# Antibody Fv variants against excisionase from Enterobacterales

Target sequence: MINLDCIPISAYCQYTGESVEAINKRLQRQFWIEGVHVLKVNGAKERWIDLVEVSKWARRNKMNLSSLGG

Starting Fv, numbered sequentially along each chain: VH: QVQLQESGPGLVKPSQTLSLTCSFSGFSLSTPISGVGWIRQPSGKGLEWLAHIWSDDEKYYNPSLKSRLTISKDTSKNQVSLKITSVTAADTAVYFCAHLLIVLSAFRYWGQGTLVTVSS VL: DIQMTQSTSSLSASVGDRVTITCRASQSINGAFNWYQQKPGKAVKLLIYYADELHSGVPSRFSGSGSGTDYTLTISSLQQEDFATYFCQQFYYNLPTFGQGTKLEIK

Structure prediction before any mutation:
Amino acid sequence: MINLDCIPISAYCQYTGESVEAINKRLQRQFWIEGVHVLKVNGAKERWIDLVEVSKWARRNKMNLSSLGG
Amino acid sequence: QVQLQESGPGLVKPSQTLSLTCSFSGFSLSTPISGVGWIRQPSGKGLEWLAHIWSDDEKYYNPSLKSRLTISKDTSKNQVSLKITSVTAADTAVYFCAHLLIVLSAFRYWGQGTLVTVSS
Amino acid sequence: DIQMTQSTSSLSASVGDRVTITCRASQSINGAFNWYQQKPGKAVKLLIYYADELHSGVPSRFSGSGSGTDYTLTISSLQQEDFATYFCQQFYYNLPTFGQGTKLEIK
């Protein structure tokens, strides 16, 4: 069963208005974690976003960092 | 494609309960990153956040008004409601609802607002 | 609660000017900071989120900066359609508050 709360990064950006560059910056600063919020799926051409994990991160400030993407 | 529309009574008498409904399209509250919030603006004044509700039914209220506010959602109807009890003239304002995206921590799209006047 | 202060309530400028609008938080807000534009008769528009991220469809002449308690919105070359009221807003811990607004008027 495919998790309906995981979507391709292109769909995520279209829905939210965020850029891929903003997401990459968030990963580089370890605000988001590869394998948790952003997923590489074998056989897929683009990364996927786990909307449940992203929502948990945003709601609880789980990264405990001074900037939420800045 | 995201659209929100506020509806309310226009005129409410003091001490009554003000009921507002936000009807929206272009997003769903079944999606874990979405929410809807209410903001008001008295004539010639700034913006005041009132309350918001997330897709998982978690609710947040302005602490100064919390005892008077109730927010709820009907996911199947794409509606969010706000009730404000015991209104006074200080509650006269334009009331907006807005689409929250938790990943932006921002009100992405706003309705046009609906004026509510509290008068005898 | 976190208070957001826009020290300038009104600002006059001409088309083509570089304009900055400032906002101060009463405590550090970890970049959970947004800018909005309001024009009479129009829906409020999100311009900047996370202090410096430009929302989709917002012209590149708008930019944001700041961290901690001090934040700025910059319009690099003012256009006729930019005359509006600008609000800052924090969203720290899901309890948002707005600044009182800065009205940008034609000089």

All structures, and all judgments of whether binding rose, fell or held, were computed rather than measured.

## Round 1: heavy-chain Leu104Asn + light-chain Asp52Ser

The predicted interface with these mutations was worse than that of the starting design, which remained the template. Heavy-chain Leu104 had rested against target Glu18, and light-chain Asp52 had formed a salt bridge with target Lys25. The variant could not be placed reliably, so its contacts were unknown.

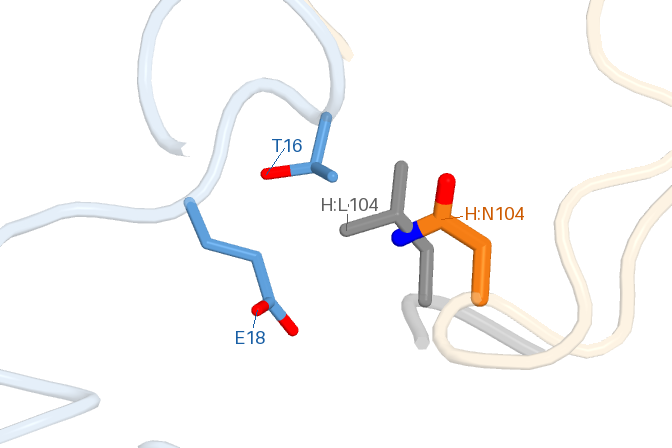
Heavy-chain Leu104Asn near target Thr16 and Glu18, with the old side chain gray, the new orange and target residues blue. Only one of the repeated predictions is pictured each time, with dashes for its possible hydrogen bonds; only those that persist from model to model count as bonds in the text.

## Round 2: heavy-chain Leu101Tyr + light-chain Asn30Leu + Asp52Pro

Owing to these mutations, the modelled complex weakened. Heavy-chain Leu101 had lain against target Tyr15 and Thr16, while light-chain Asn30 had grazed target Leu65. Tyrosine may have been too bulky, and proline could not keep the salt bridge, but no dependable pose emerged to test either idea.

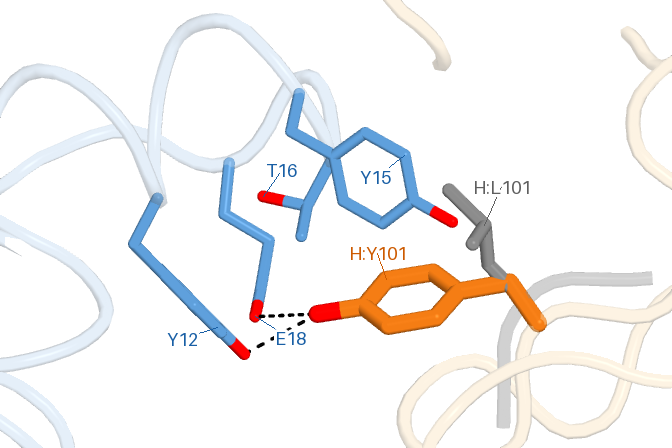
Heavy-chain Leu101Tyr near target Tyr12, Tyr15, Thr16 and Glu18.

## Round 3: light-chain His55Leu + Phe91Asp

With His55Leu + Phe91Asp swapped in, the Fv became a far stronger predicted binder and the new template. Light-chain His55 had only brushed target Thr16, whereas leucine settled against target Gly17, where the absent side chain leaves backbone accessible. Light-chain Phe91 had lacked a steady partner, but aspartate formed a salt bridge with target Lys62. Either could have driven the gain, which came despite losing the bridge from light-chain Asp52 to target Lys25.

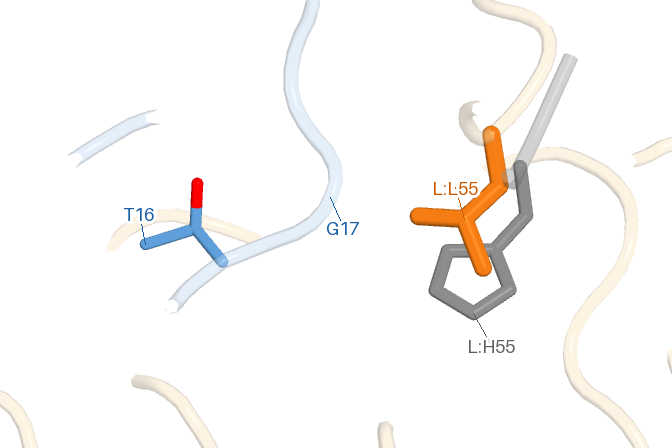
Light-chain His55Leu beside target Thr16 and Gly17.

## Round 4: light-chain Leu55Tyr + Tyr92Val

Leu55Tyr + Tyr92Val left the computed hold looser than the template's. Light-chain Tyr55 kept leucine's contact with target Gly17 and added a hydrogen bond to the backbone of target Thr16, while position 92 remained peripheral. These contacts did not explain the decline, although heavy-chain His99 and Leu101 both lost their packing against target Tyr15.

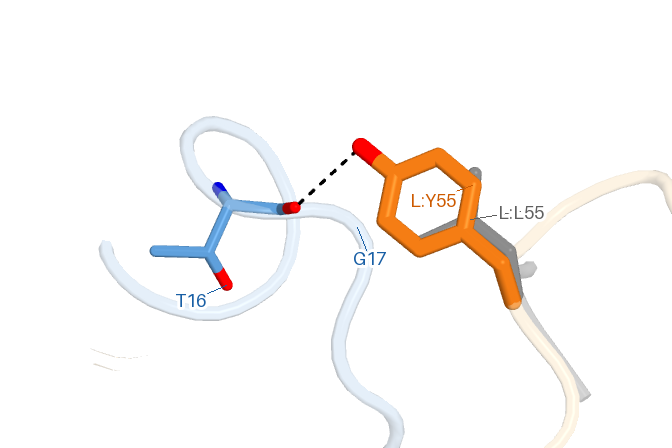
Light-chain Leu55Tyr beside target Thr16 and Gly17.

## Round 5: light-chain Phe33Leu + Tyr92Val + Tyr93Ser

The predicted interface for this trio about equalled that of the template, which was kept. Light-chain Ser93 gave up tyrosine's contacts with target Lys62, Met63 and Asn64, while light-chain Val92 gained packing against target Leu65, perhaps in compensation. Light-chain position 33 had no lasting contact either way.

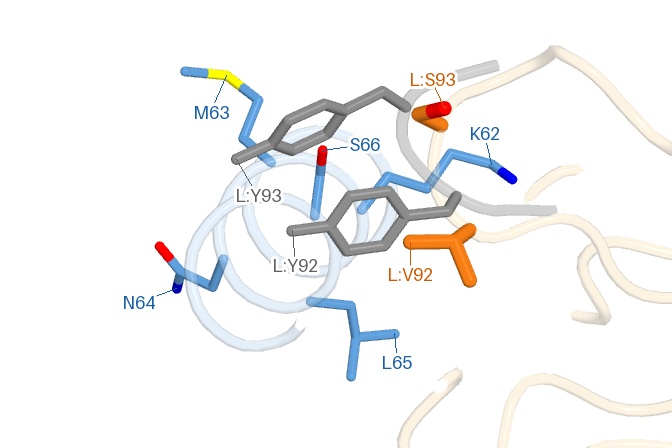
Light-chain Tyr93Ser + Tyr92Val along target Lys62 through Ser66.

## Round 6: heavy-chain Pro32Val + Ile102His + light-chain Tyr50Leu

These mutations greatly weakened the modelled complex. Heavy-chain Ile102 had spanned target Ser55, Ala58, Arg59 and Lys62, but histidine engaged only Arg59, suggesting that a polar ring fitted this helical face poorly. Heavy-chain Val32 lost proline's backbone hydrogen bond to target Ser55, and light-chain Leu50 lost tyrosine's packing against target Trp57, so the cost may have been shared.

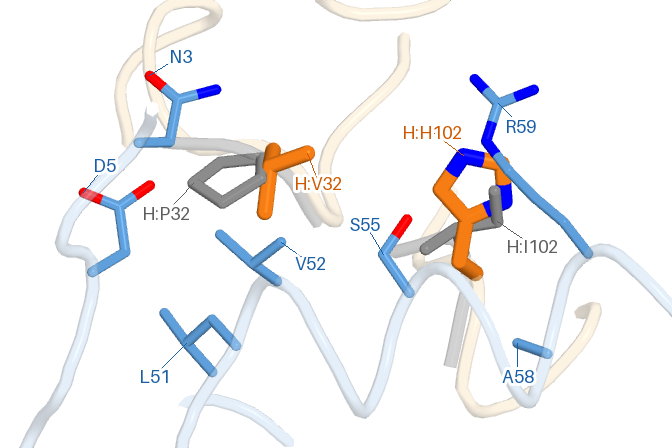
Heavy-chain Pro32Val + Ile102His near target Leu51, Val52, Ser55 and Arg59.

## Round 7: heavy-chain Arg108Gly + light-chain Glu53Gln

Swapping in this pair gave a weaker predicted binder. Glycine removed the hydrogen bond from heavy-chain Arg108 to the backbone of target Thr16. Light-chain Glu53 had paired with target Lys25, a salt bridge that neutral glutamine could not make. Either loss could have mattered.

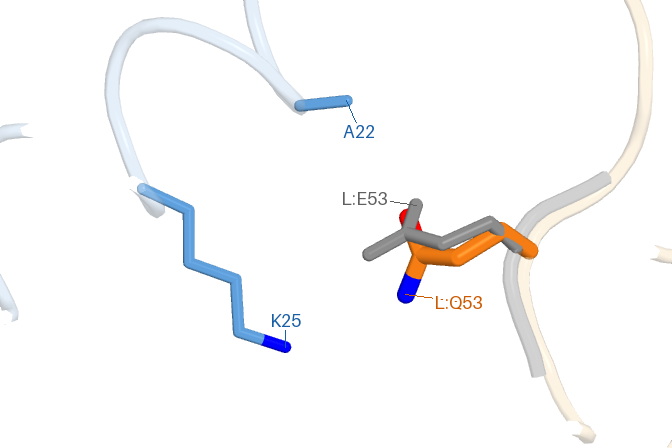
Light-chain Glu53Gln near target Ala22 and Lys25.

## Round 8: heavy-chain Ser30Pro + light-chain Asn30Gly + Asp91Arg

This combination loosened the expected hold on the target. Neither chain's position 30 made steady contact before or after. Light-chain Arg91 lost aspartate's salt bridge to target Lys62, which also slipped from heavy-chain Ile102 and light-chain Asn94. Reversing the charge beside a lysine was the likeliest cause, though it was not tested alone.

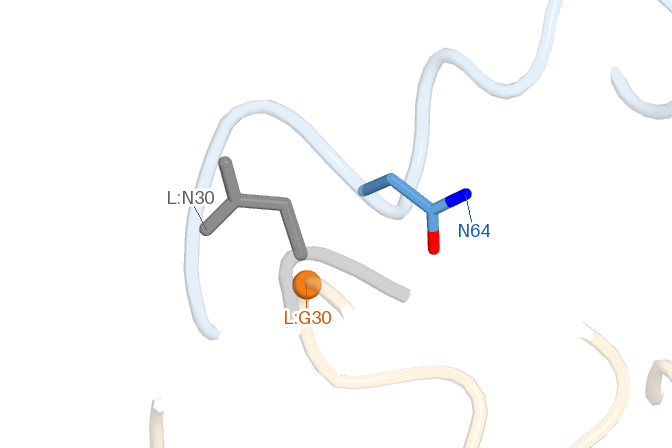
Light-chain Asn30Gly with target Asn64.

## Round 9: heavy-chain Asp56His + light-chain Tyr92Val

The predicted interface with this pair was better, and the variant became the template. Heavy-chain His56 packed against target Arg59, replacing salt bridges from heavy-chain Asp56 and Glu58. Light-chain Val92, like tyrosine, only skimmed target Lys62, but neighbouring Asp91 gained a backbone hydrogen bond to that lysine. Exposed salt bridges often contribute little net energy, which may have made the trade affordable.

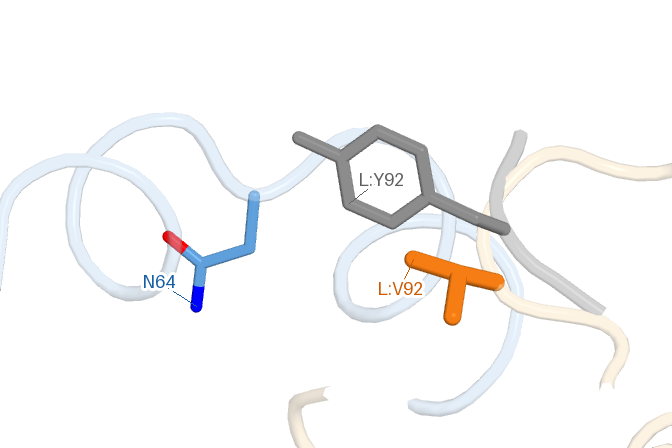
Light-chain Tyr92Val with target Asn64.

## Round 10: heavy-chain Phe27Trp + light-chain Asn30Ile + Tyr93His

Owing to these mutations, the modelled complex strengthened, and all three entered the template. Heavy-chain Trp27 kept phenylalanine's contact with target Tyr15 while offering a broader ring. Light-chain Ile30 reached target Gly70, where asparagine had no steady partner. Light-chain His93 replaced tyrosine's by then marginal contacts with a hydrogen bond to the backbone of target Lys62. Their contributions could not be separated.

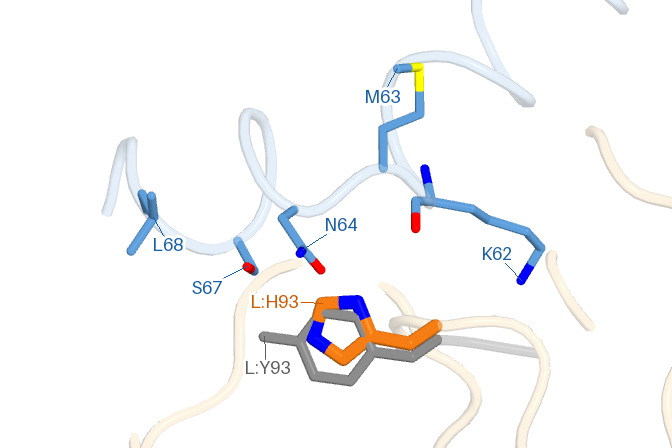
Light-chain Tyr93His near target Lys62, Met63, Asn64 and Leu68.

## Round 11: heavy-chain Leu104Arg + light-chain Tyr50Gly + Asn94Glu

With these swapped in, the Fv ended up a far weaker predicted binder. Heavy-chain Arg104 lost leucine's contact with target Glu18 despite its complementary charge, and light-chain Gly50 lost tyrosine's glancing contacts. Heavy-chain Val103 shifted from target Trp32 and Val54 to Trp57, suggesting a displaced loop. Light-chain Glu94 added a salt bridge to asparagine's packing against target Lys62, evidently without compensating.

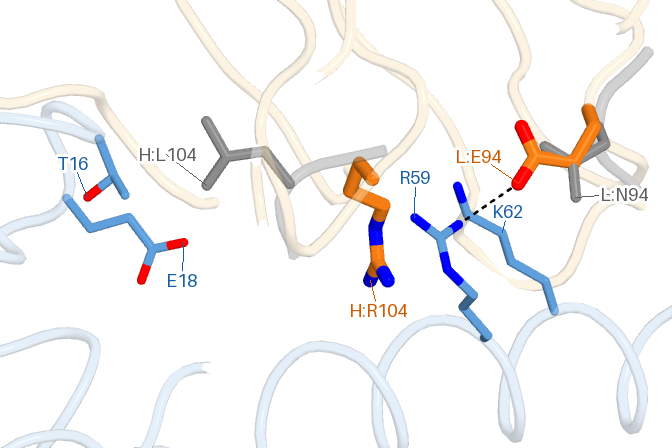
Heavy-chain Leu104Arg + light-chain Asn94Glu with target Thr16, Glu18, Arg59 and Lys62.

## Round 12: heavy-chain Trp27Asp + Ser34Ile + Ile102Asp

These mutations left the computed grip looser. Heavy-chain Asp27 hydrogen-bonded to target Tyr15 but lacked tryptophan's ring, while position 34 stayed marginal. Heavy-chain Asp102 bonded to target Ser55 and surrendered isoleucine's packing against target Arg59 and Lys62. The new hydrogen bonds probably failed to repay the lost nonpolar contact.

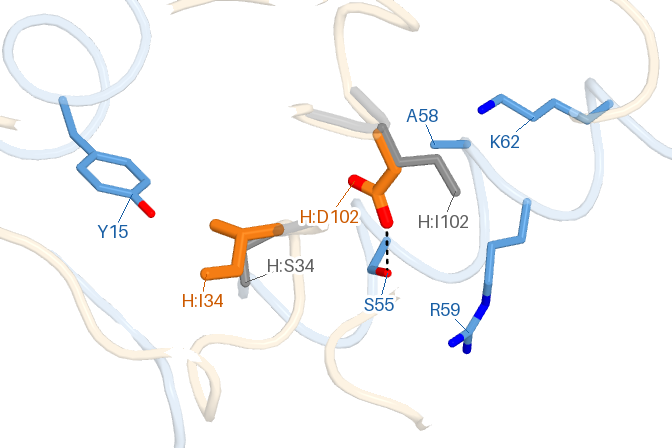
Heavy-chain Ile102Asp + Ser34Ile with target Tyr15, Ser55, Ala58, Arg59 and Lys62.

## Round 13: heavy-chain Ile102Trp + Leu104Asn

The predicted interface for Ile102Trp + Leu104Asn was far worse than the template's. Heavy-chain Trp102 retained isoleucine's partners, but heavy-chain Asn104 let go of target Glu18, and the intervening Val103 lost target Trp32. Crowding by tryptophan, loss of leucine or both may have unsettled CDR-H3.

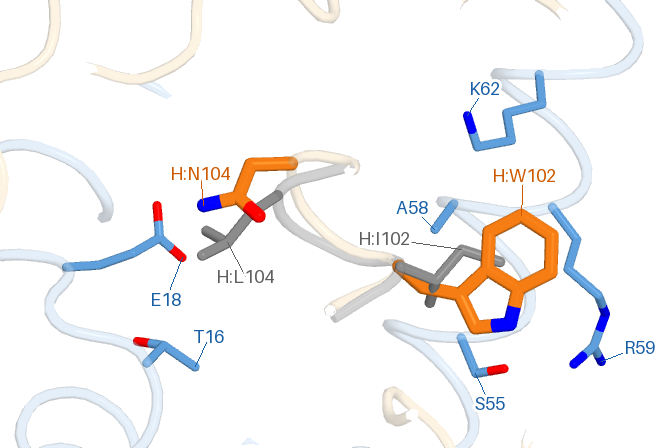
Heavy-chain Ile102Trp + Leu104Asn with target Glu18, Ala58, Arg59 and Lys62.

## Round 14: heavy-chain His56Gln + light-chain His93Tyr

With this pair, the modelled complex stayed about as stable, and the template was unchanged. Heavy-chain Gln56 lost most of histidine's contact with target Arg59, but heavy-chain Glu58 regained its salt bridge there. Light-chain Tyr93 exchanged histidine's hydrogen bond for packing against target Met63 and Leu65. The trades apparently balanced.

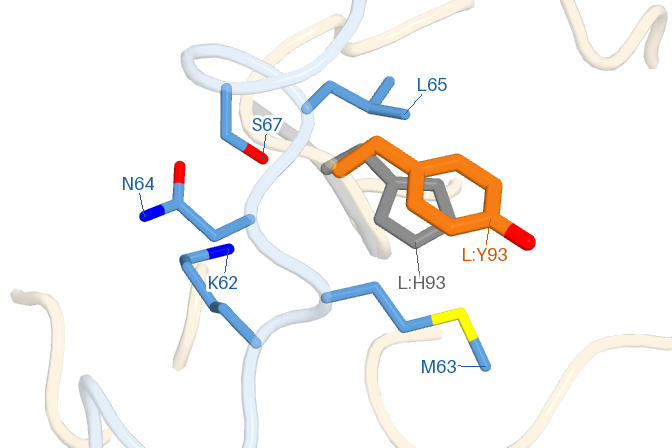
Light-chain His93Tyr near target Lys62, Met63 and Leu65.

## Round 15: heavy-chain Ser34Arg + light-chain Ser56Arg

Swapping in both arginines produced a far weaker predicted binder. Heavy-chain Arg34 bonded to target Tyr15, which serine had merely grazed, but heavy-chain Trp27 lost that tyrosine and heavy-chain Pro32 lost target Leu51 and Val52. Light-chain Arg56 reached target Glu18 and Ser19 but forfeited serine's side-chain hydrogen bond to target Gly17. The long side chains seemingly displaced better contacts.

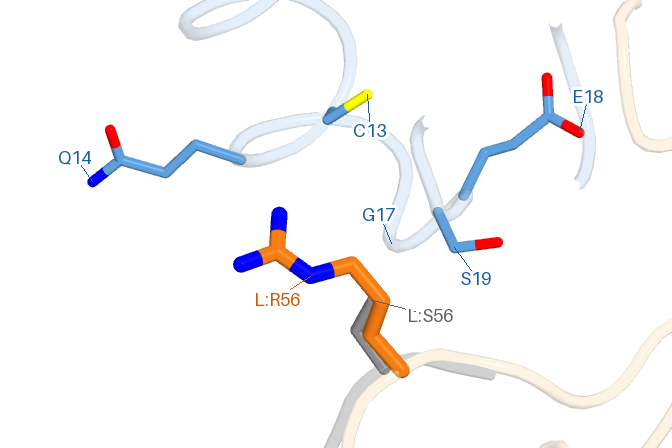
Light-chain Ser56Arg beside target Gly17, Glu18 and Ser19.

## Round 16: heavy-chain Ser34Phe + His56Thr

Ser34Phe + His56Thr left the expected hold looser. Heavy-chain Phe34 engaged target Tyr15 no more than serine had, and heavy-chain Thr56 scarcely reached target Arg59. Losing histidine's packing may have hurt because, unlike with glutamine, no neighbouring salt bridge returned.

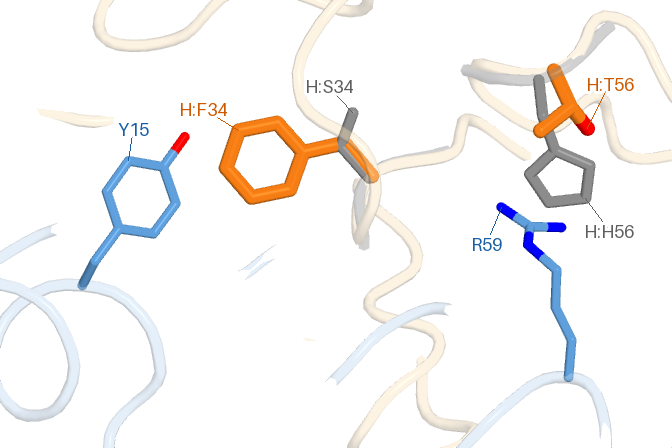
Heavy-chain His56Thr + Ser34Phe with target Tyr15 and Arg59.

## Round 17: heavy-chain Ile102Met + light-chain Tyr50Leu

The predicted interface with this pair was worse than the template's. Heavy-chain Met102 kept target Ala58 and Arg59 but lost Lys62, hinting that isoleucine's branched shape mattered alongside its hydrophobicity. Light-chain Leu50 also lost tyrosine's faint contacts with target Arg26 and Trp57.

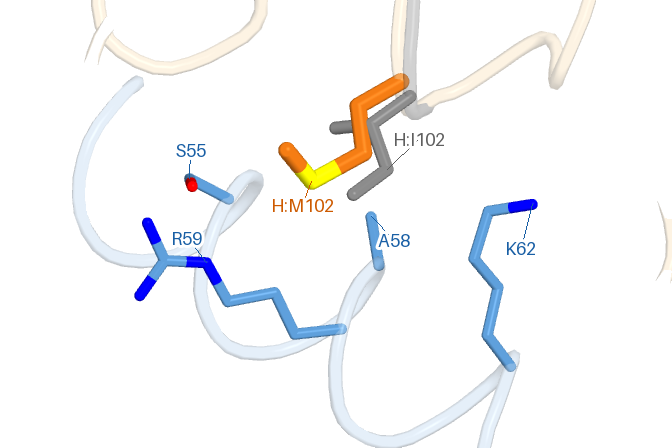
Heavy-chain Ile102Met near target Ser55, Ala58, Arg59 and Lys62.

## Heavy-chain Phe27Trp + Asp56His + light-chain Asn30Ile + His55Leu + Phe91Asp + Tyr92Val + Tyr93His

The round 10 template, which also carried the mutations of rounds 3 and 9, ranked best overall. Its interface was confidently modelled, and its predicted binding was far better than the starting design's.

Final sequence: VH: QVQLQESGPGLVKPSQTLSLTCSFSGWSLSTPISGVGWIRQPSGKGLEWLAHIWSHDEKYYNPSLKSRLTISKDTSKNQVSLKITSVTAADTAVYFCAHLLIVLSAFRYWGQGTLVTVSS VL: DIQMTQSTSSLSASVGDRVTITCRASQSIIGAFNWYQQKPGKAVKLLIYYADELLSGVPSRFSGSGSGTDYTLTISSLQQEDFATYFCQQDVHNLPTFGQGTKLEIK

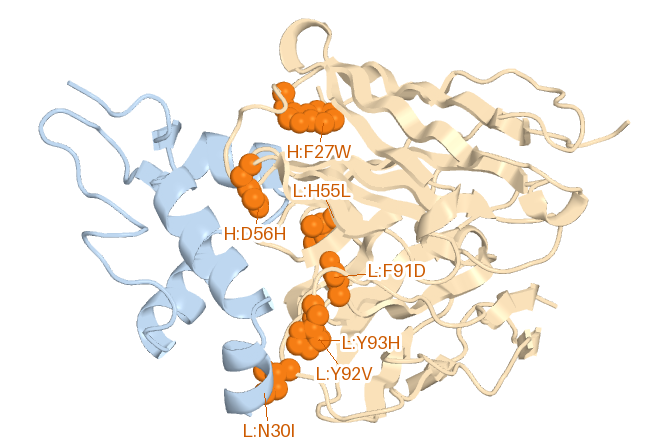
The final complex, with the target pale blue, the binder pale orange and side chains differing from the start as orange spheres.

The predictions favored nonpolar packing on both sides of the site, although mutations always came in groups and individual preferences remained inferences. Target Tyr15 was best served by an aromatic residue at heavy-chain 27, alongside Ile33 and Leu101. The target helix from Leu51 to Lys62 suited heavy-chain Pro32 and the branched Ile102 and Val103. Target Gly17 and Glu18 suited heavy-chain Leu104 and light-chain Leu55, with hydrogen bonds from light-chain Tyr49 and Ser56.

The favored charges were acids at light-chain 91 and 53, facing target Lys62 and Lys25 respectively. Heavy-chain 56 accepted histidine or glutamine, and light-chain 93 was also tolerant. The predictions argued against bulky residues at heavy-chain 34, replacing heavy-chain Ile102 or Leu104, shrinking light-chain Tyr50, and removing either of those acids.